The target was an exonuclease from Bacteroidales, possibly a single domain of the full protein, and the starting binder was a helical minibinder of 68 residues.

Target sequence: MTDFVAIDFETANTNLTSICAVGCVKVENGVITDRFYSLVKPVPNYFISRFTEIHGLSDKDVKGAPTFDALWPKLKEFIGELPLVAHNAPFDGGCLRSTLKYYGITQPENPFFLHP

Starting binder: MTLKEYVKEVKSKYGFGFAVAFLMYVEYLKNGDDDDDDEELEKLGFTPEEIERVKREARRAVELLRQQ

Predicted structure:
Amino acid sequence: MTDFVAIDFETANTNLTSICAVGCVKVENGVITDRFYSLVKPVPNYFISRFTEIHGLSDKDVKGAPTFDALWPKLKEFIGELPLVAHNAPFDGGCLRSTLKYYGITQPENPFFLHP
Amino acid sequence: MTLKEYVKEVKSKYGFGFAVAFLMYVEYLKNGDDDDDDEELEKLGFTPEEIERVKREARRAVELLRQQ
Repeated sequence: MTDFVAIDFETANTNLTSICAVGCVKVENGVITDRFYSLVKPVPNYFISRFTEIHGLSDKDVKGAPTFDALWPKLKEFIGELPLVAHNAPFDGGCLRSTLKYYGITQPENPFFLHP
Repeated sequence: MTLKEYVKEVKSKYGFGFAVAFLMYVEYLKNGDDDDDDEELEKLGFTPEEIERVKREARRAVELLRQQ
């Protein structure tokens, strides 16, 4: 597999819907061709100190950030038809699935693989 | 090396979700809680195989940091 989008979600709290940041790297023919990053207003919007210690984000950082439904069209366009790859596919897949379900958005058909 | 620095390396290598689970289990090991976090980790989307990897890394980290 030579073409994919690597994706990592960061969450504010233990709810899988609490995405507060998304980072993506597009890889085509073994090289990085594009990057995507956005802060996200989490649902629910509160931060557990332990999570902030890991990613450095708090409620101040996401004050002006889009909600995930507002972000999704741009992210979907960035991903296109490429497979998604994550270090922990069940976690990152769960974040995406749960958050899209929360907003009533159709799940993408893109395959989701574990990063080797 | 501090635990904080170790967690950042874990995040870089295994991703944010793994780093969260790792830190939760490190805290469990340090506190001697009689409940482990398997059910909580499963709620966060981890498979049993991933939970075992988290636990292995956490035990290694606790041992390494204790020897400093």

The site combined a hydrophobic patch (the target's F51, I54, P90 and F91) with charged and polar neighbours, including D8, E10, T14, R50, H87 and N88. The binder lay against it mainly through helices 1 and 2. All structures and binding outcomes here came from computational prediction, not from experiment. Each variant was made by mutating the best binder so far, called the running best.

## Variant 1: G17→A

G17, in binder helix 2, only grazed the target's F91. After G17→A, the predicted interface was far less stable, and the starting design remained the running best.

The variant could not be placed reliably on the target. The added methyl group may have crowded the interface in this particular sequence, though so faint a contact explained little.

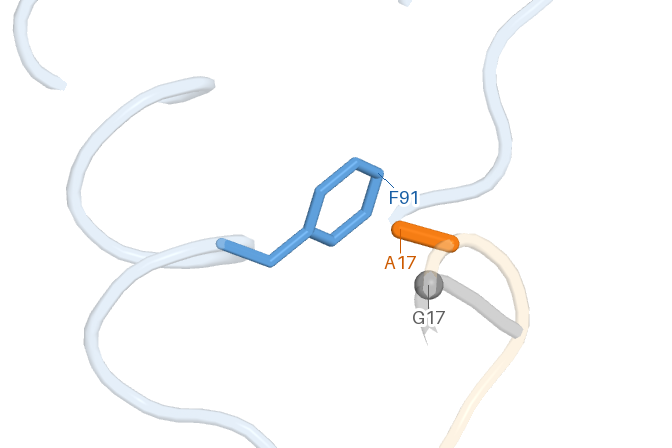
G17→A near the target's F91, laid onto the earlier pose, with the old side chain gray, the new one orange and target residues blue. The close-ups each come from a single predicted structure, whose polar contacts are dashed; a bond that most other predictions lack is treated as absent in the text.

## Variant 2: F16→N and E50→F

F16, in helix 2, nestled among the target's E10, T11, F51, I54, H55 and F91. E50, in helix 4, rested against the target's P90. With F16→N and E50→F, the binder showed a large loss in predicted affinity, and neither mutation was kept.

No dependable pose emerged. A small polar amide probably could not fill the space left by the aromatic ring, although the bulky F50 may also have interfered.

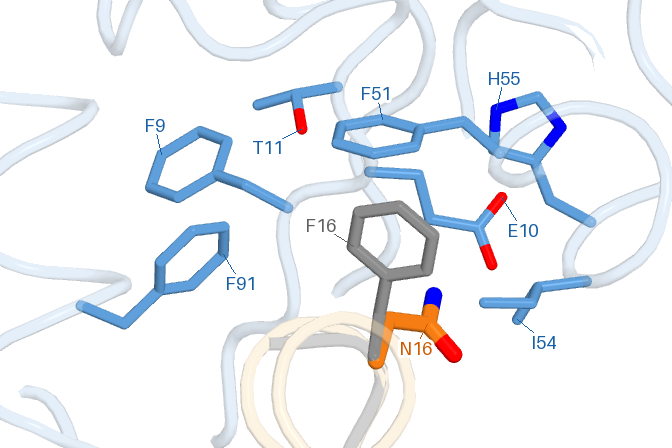
F16→N on the earlier pose, among target residues including F51, I54, H55 and F91.

## Variant 3: K11→D and K43→V

K11, in helix 1, formed a salt bridge with the target's E10 and leaned on its I54. K43, in helix 3, brushed the target's L16. Together, K11→D and K43→V seemed strongly unfavorable to predicted binding and were discarded.

The binder's position became uncertain. Putting a negative charge where lysine had paired with glutamate plausibly turned attraction into repulsion, but K43→V was not tested separately.

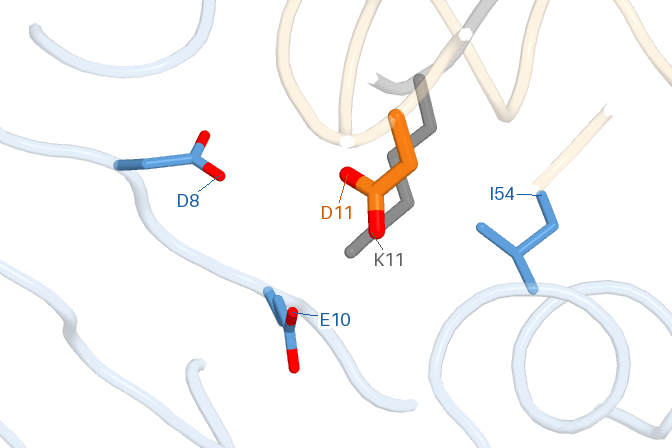
K11→D with the target's D8, E10 and I54.

## Variant 4: Y14→V

Y14, in helix 1, made only light contact with the target's H87 and N88. Due to Y14→V, the modelled interaction was severely undermined, so tyrosine stayed.

The prediction did not settle on a pose. Such light contacts hardly accounted for the loss. Tyrosine may have supported the binder's own shape, and β-branched valine is also a poor helix former.

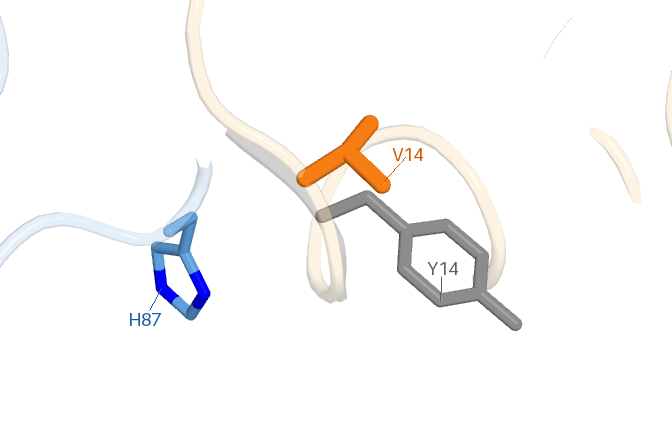
Y14→V near the target's H87, laid onto the earlier pose.

## Variant 5: G45→N and V54→A

G45, in the loop after helix 3, skimmed the target's P90 and F91, while V54, in helix 4, had no lasting target contact. After G45→N and V54→A, the interface was predicted to be more stable, and this variant became the running best.

N45 lay against the target's P90 and hydrogen-bonded to its backbone, whereas A54 still made no steady contact. Elsewhere, the backbone of F16 gained a hydrogen bond to the target's D8, and E27 came close to the target's like-charged E53. The asparagine plausibly anchored the loop, though A54 could have helped indirectly.

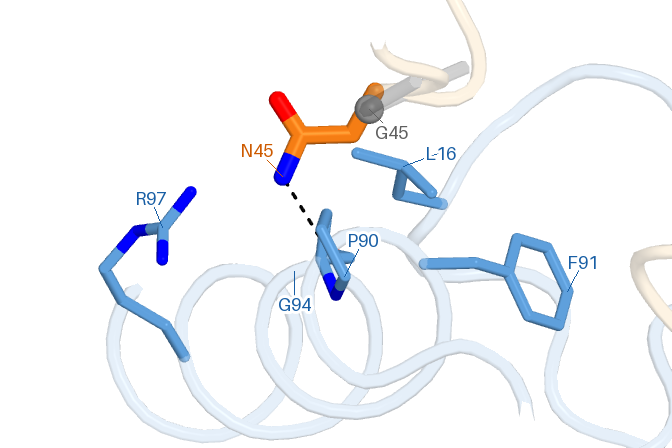
G45→N with the target's L16, P90, F91, G94 and R97.

## Variant 6: L44→M

L44, in the same loop, touched the target's T14 and F91. After L44→M, the binder showed a gain in predicted affinity over the running best, and the mutation was carried forward.

M44 kept the contact with the target's T14 and now met its F51 instead of F91, while E27 settled against the target's R50. Methionine is longer and more flexible than leucine, which probably let it fit the aromatic patch better.

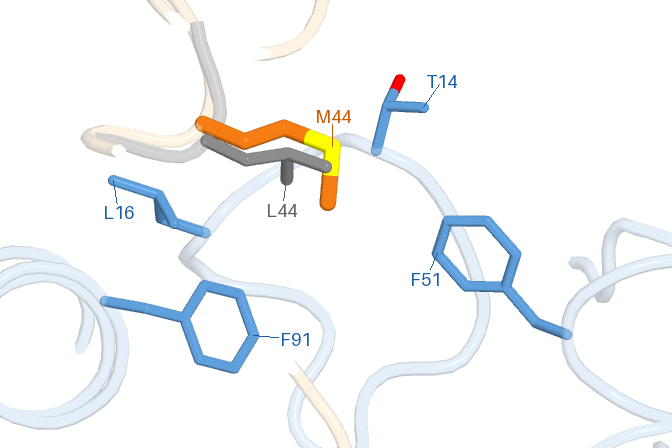
L44→M with the target's T14, L16, F51 and F91.

## Variant 7: N45→S and E50→Q

N45 held its hydrogen bond to the backbone of the target's P90, and E50 now rested on the target's N88. Placed in the running best, N45→S and E50→Q appeared highly unfavorable to computed binding, and both were dropped.

No trustworthy pose was found. Serine may have been too short to reproduce the hydrogen bond, but the loss of charge at position 50 could also have mattered.

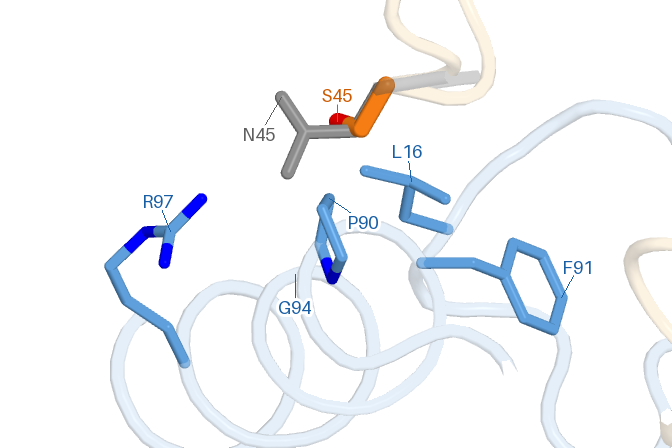
N45→S with target residues including P90, F91 and G94.

## Variant 8: Y14→H, F18→Y and V20→H

Y14 grazed the target's H87. In helix 2, F18 grazed the target's N88, and V20 sat against its F51 and I54. Due to Y14→H, F18→Y and V20→H, the predicted interaction was badly weakened, and the running best stood.

The complex could not be modelled with confidence. A larger, polar histidine likely suited the hydrophobic surroundings of position 20 poorly. Replacing Y14 had already proved costly on its own, however, so the cause remained open.

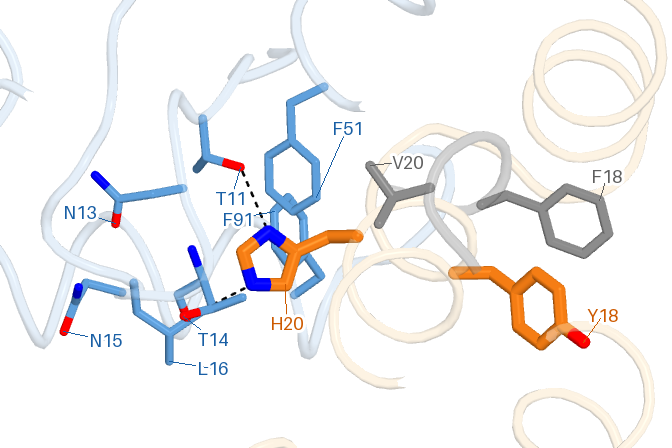
V20→H and F18→Y with target residues including T14, L16, F51 and F91.

## Variant 9: K13→E, F18→H and A19→P

K13, in helix 1, lightly touched the target's H87, and F18 its N88. A19, in helix 2, lay against the target's I54. After K13→E, F18→H and A19→P, the modelled interface was much less stable, and none of them was retained.

The binder had no clear placement. Proline lacks the backbone NH needed within a helix and may have distorted helix 2, although either of the other mutations could have contributed.

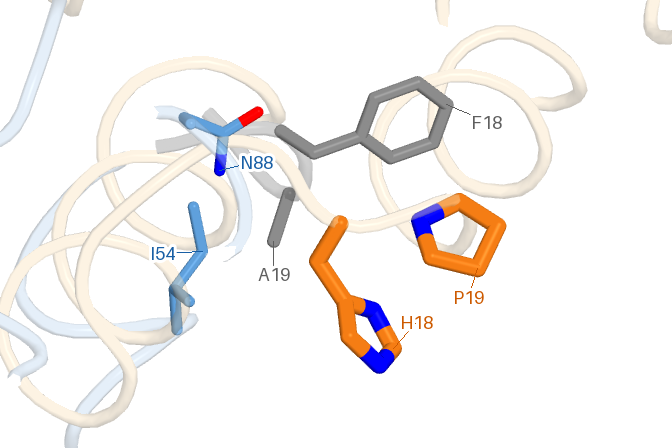
F18→H and A19→P on the earlier pose, with the target's I54 and N88.

## Variant 10: G17→A, E27→D and E50→L

G17 still grazed the target's F91, and E50 rested on its N88. E27, in helix 2, lay against the target's R50 and formed a salt bridge with it, but was also near the target's E53. With G17→A, E27→D and E50→L, predicted affinity rose, and the variant took over as the running best.

A17 fitted against the target's N88 and F91, and L50 preserved the contact with N88. The shorter D27 kept the salt bridge without approaching the target's E53, plausibly easing repulsion. No single mutation could be credited. G17→A alone had done great harm in the starting design, so its effect evidently depended on the surrounding sequence.

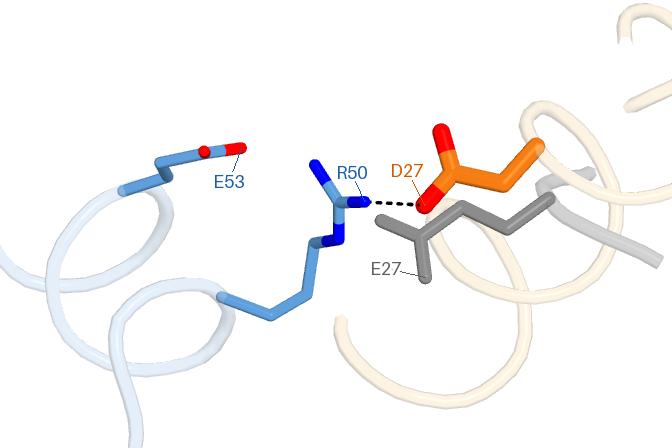
E27→D with the target's R50 and E53.

## Variant 11: D38→E

D38, in helix 3, had no persistent contact with the target. D38→E seemed inconsequential for predicted binding, and the running best kept its aspartate.

E38 did not engage the target either. Lengthening a side chain away from the interface while keeping its charge presumably changed little.

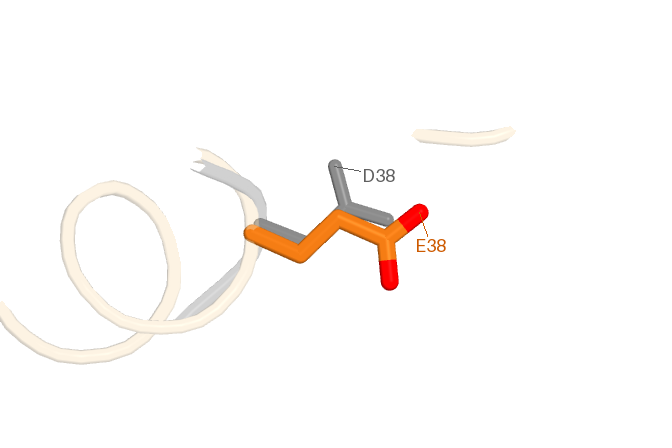
D38→E, with no target residue near enough to be drawn.

## Variant 12: D27→F and N45→G

D27 paired with the target's R50, and N45 was hydrogen-bonded to the backbone of the target's P90. Due to D27→F and N45→G, the computed interaction was greatly undermined, and both were rejected.

No reliable pose remained. Phenylalanine cannot form a salt bridge, and glycine has no side chain to donate a hydrogen bond. The starting design had managed with G45, so the reversion alone may not explain the loss.

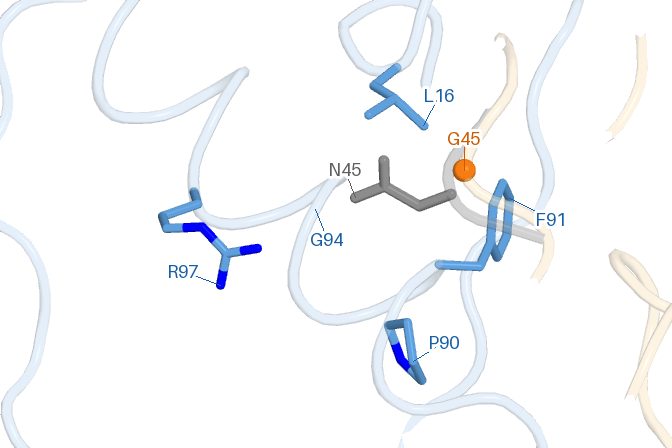
N45→G on the earlier pose, with target residues including P90, F91 and G94.

## Variant 13: G15→A and F46→M

G15, in the loop between helices 1 and 2, skimmed the target's D8, H87 and N88. F46, in the loop before helix 4, touched the target's F91. After G15→A and F46→M, the predicted interface was far less stable, leaving the running best unchanged.

The docking became uncertain. Glycine allows backbone angles that other residues resist, so alanine may have strained the turn. Removing the aromatic ring at position 46 was another possible cause.

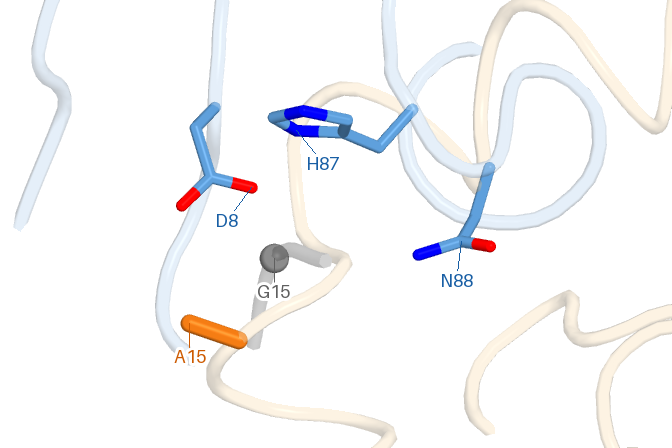
G15→A on the earlier pose, with the target's D8, H87 and N88.

## Variant 14: K11→E and F16→S

K11 still bridged to the target's E10 and touched its I54, while F16 filled the space around the target's F51, I54, H55 and F91. After K11→E and F16→S, predicted affinity fell far below that of the running best, and the pair was set aside.

The binder adopted a different pose, with E11 against the target's P90 and S16 making no steady contact. Losing both the charge pair and the ring probably removed what had held the original orientation.

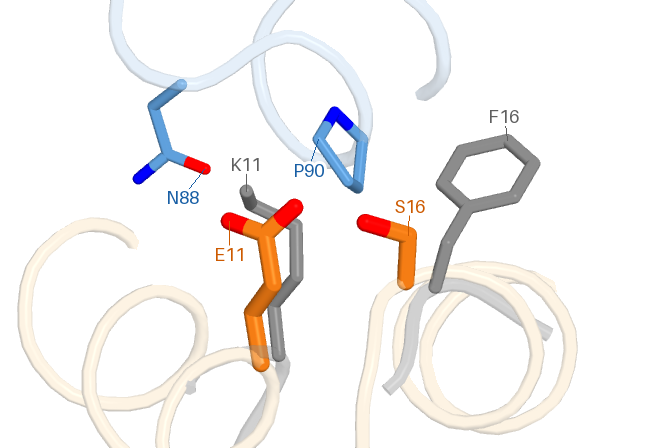
F16→S and K11→E with the target's N88 and P90, the old binder laid onto the new pose.

## Variant 15: D27→N and L50→I

D27 formed its salt bridge with the target's R50, and L50 lay against the target's N88. In the running best, D27→N and L50→I appeared very unfavorable to modelled binding, and neither was adopted.

The variant could not be positioned with confidence. Asparagine resembles aspartate in shape but lacks its charge, which suggested that the charge mattered. Isoleucine's β-branch might also have fitted helix 4 poorly.

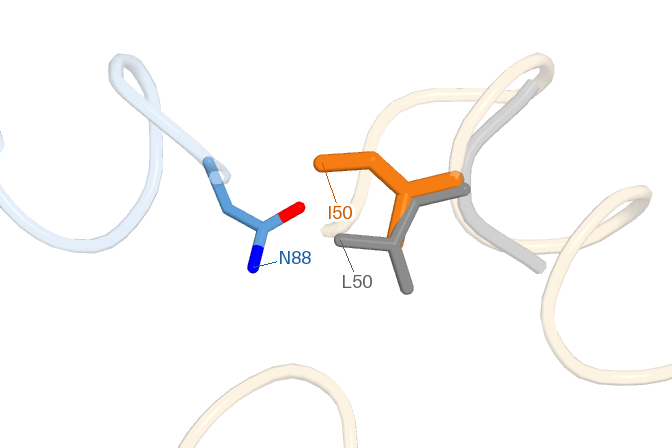
L50→I near the target's N88, laid onto the earlier pose.

## Variant 16: N31→D and E40→I

N31, in helix 2, had no stable target contact, and E40, in helix 3, just brushed the target's T14. Due to N31→D and E40→I, the predicted interaction was reinforced, and both were carried forward.

I40 lay against the target's F51, while D31 still made no steady contact. D37 gained a salt bridge with the target's R50, E39 hydrogen-bonded to its T14, and the F16 backbone bond to its D8 reappeared. F46 lost contact with the target's F91. Isoleucine plausibly extended the hydrophobic interface, and the negative charge at position 31 may have helped from a distance.

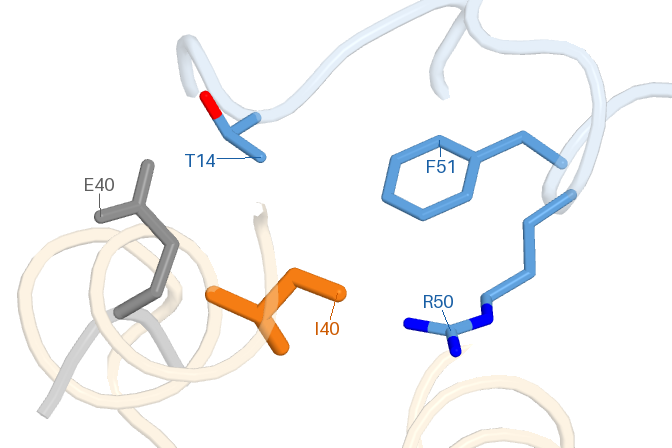
E40→I with the target's T14, R50 and F51.

## Variant 17: K13→H and G15→S

K13 grazed the target's H87, and G15 lay lightly against its D8, H87 and N88. After K13→H and G15→S, the computed interface was much less stable, so the running best was retained.

No credible pose was obtained. As with alanine, a side chain at position 15 may have crowded or strained the turn, although neither position was ever mutated alone.

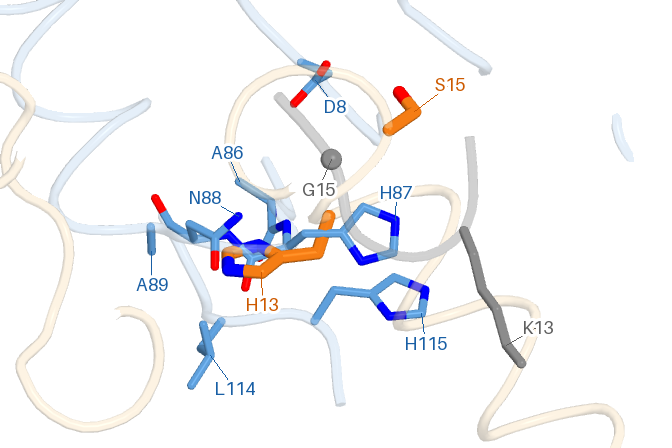
G15→S and K13→H on the earlier pose, with target residues including D8, H87 and N88.

## The final design

The overall best was variant 16, which carried G17→A, E27→D, N31→D, E40→I, L44→M, G45→N, E50→L and V54→A. It was predicted to bind far better than the starting design, with a confidently modelled interface.

Final binder: MTLKEYVKEVKSKYGFAFAVAFLMYVDYLKDGDDDDDDEILEKMNFTPELIERAKREARRAVELLRQQ

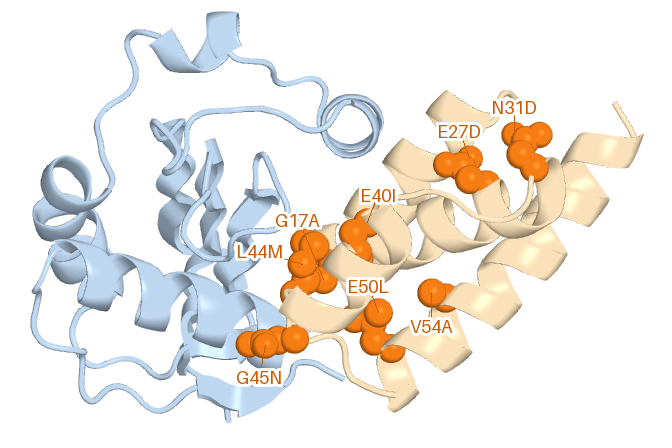
The final complex, with the target pale blue, the binder pale orange and side chains that differ from the start as orange spheres.

## What this target wants

The predictions favored hydrophobic cover over the target's F51, I54 and F91. The binder's aromatic F16 sat at the centre, supported by V7, A17, A19, V20, L23, I40 and M44. Of these, only methionine at position 44 was shown to help on its own, and alanine at 17 depended on context.

Around that core, the predictions favored complementary charges: the binder's K11 for the target's E10, and its D27, D34, D36 and D37 for the target's R50, clear of the neighbouring E53. Hydrogen bonds secured the rim, from the binder's N45 to the backbone of the target's P90, and from its E39 and K43 to the target's T14. The binder's L50 rested on the target's N88.

The predictions argued against small polar residues at binder position 16, acids at 11, uncharged residues at 27, histidine at 20 and proline within helix 2, though each was tried only alongside other mutations. They also favored keeping Y14 and, less certainly, G15, a reminder that light contact with the target did not make a residue safe to replace.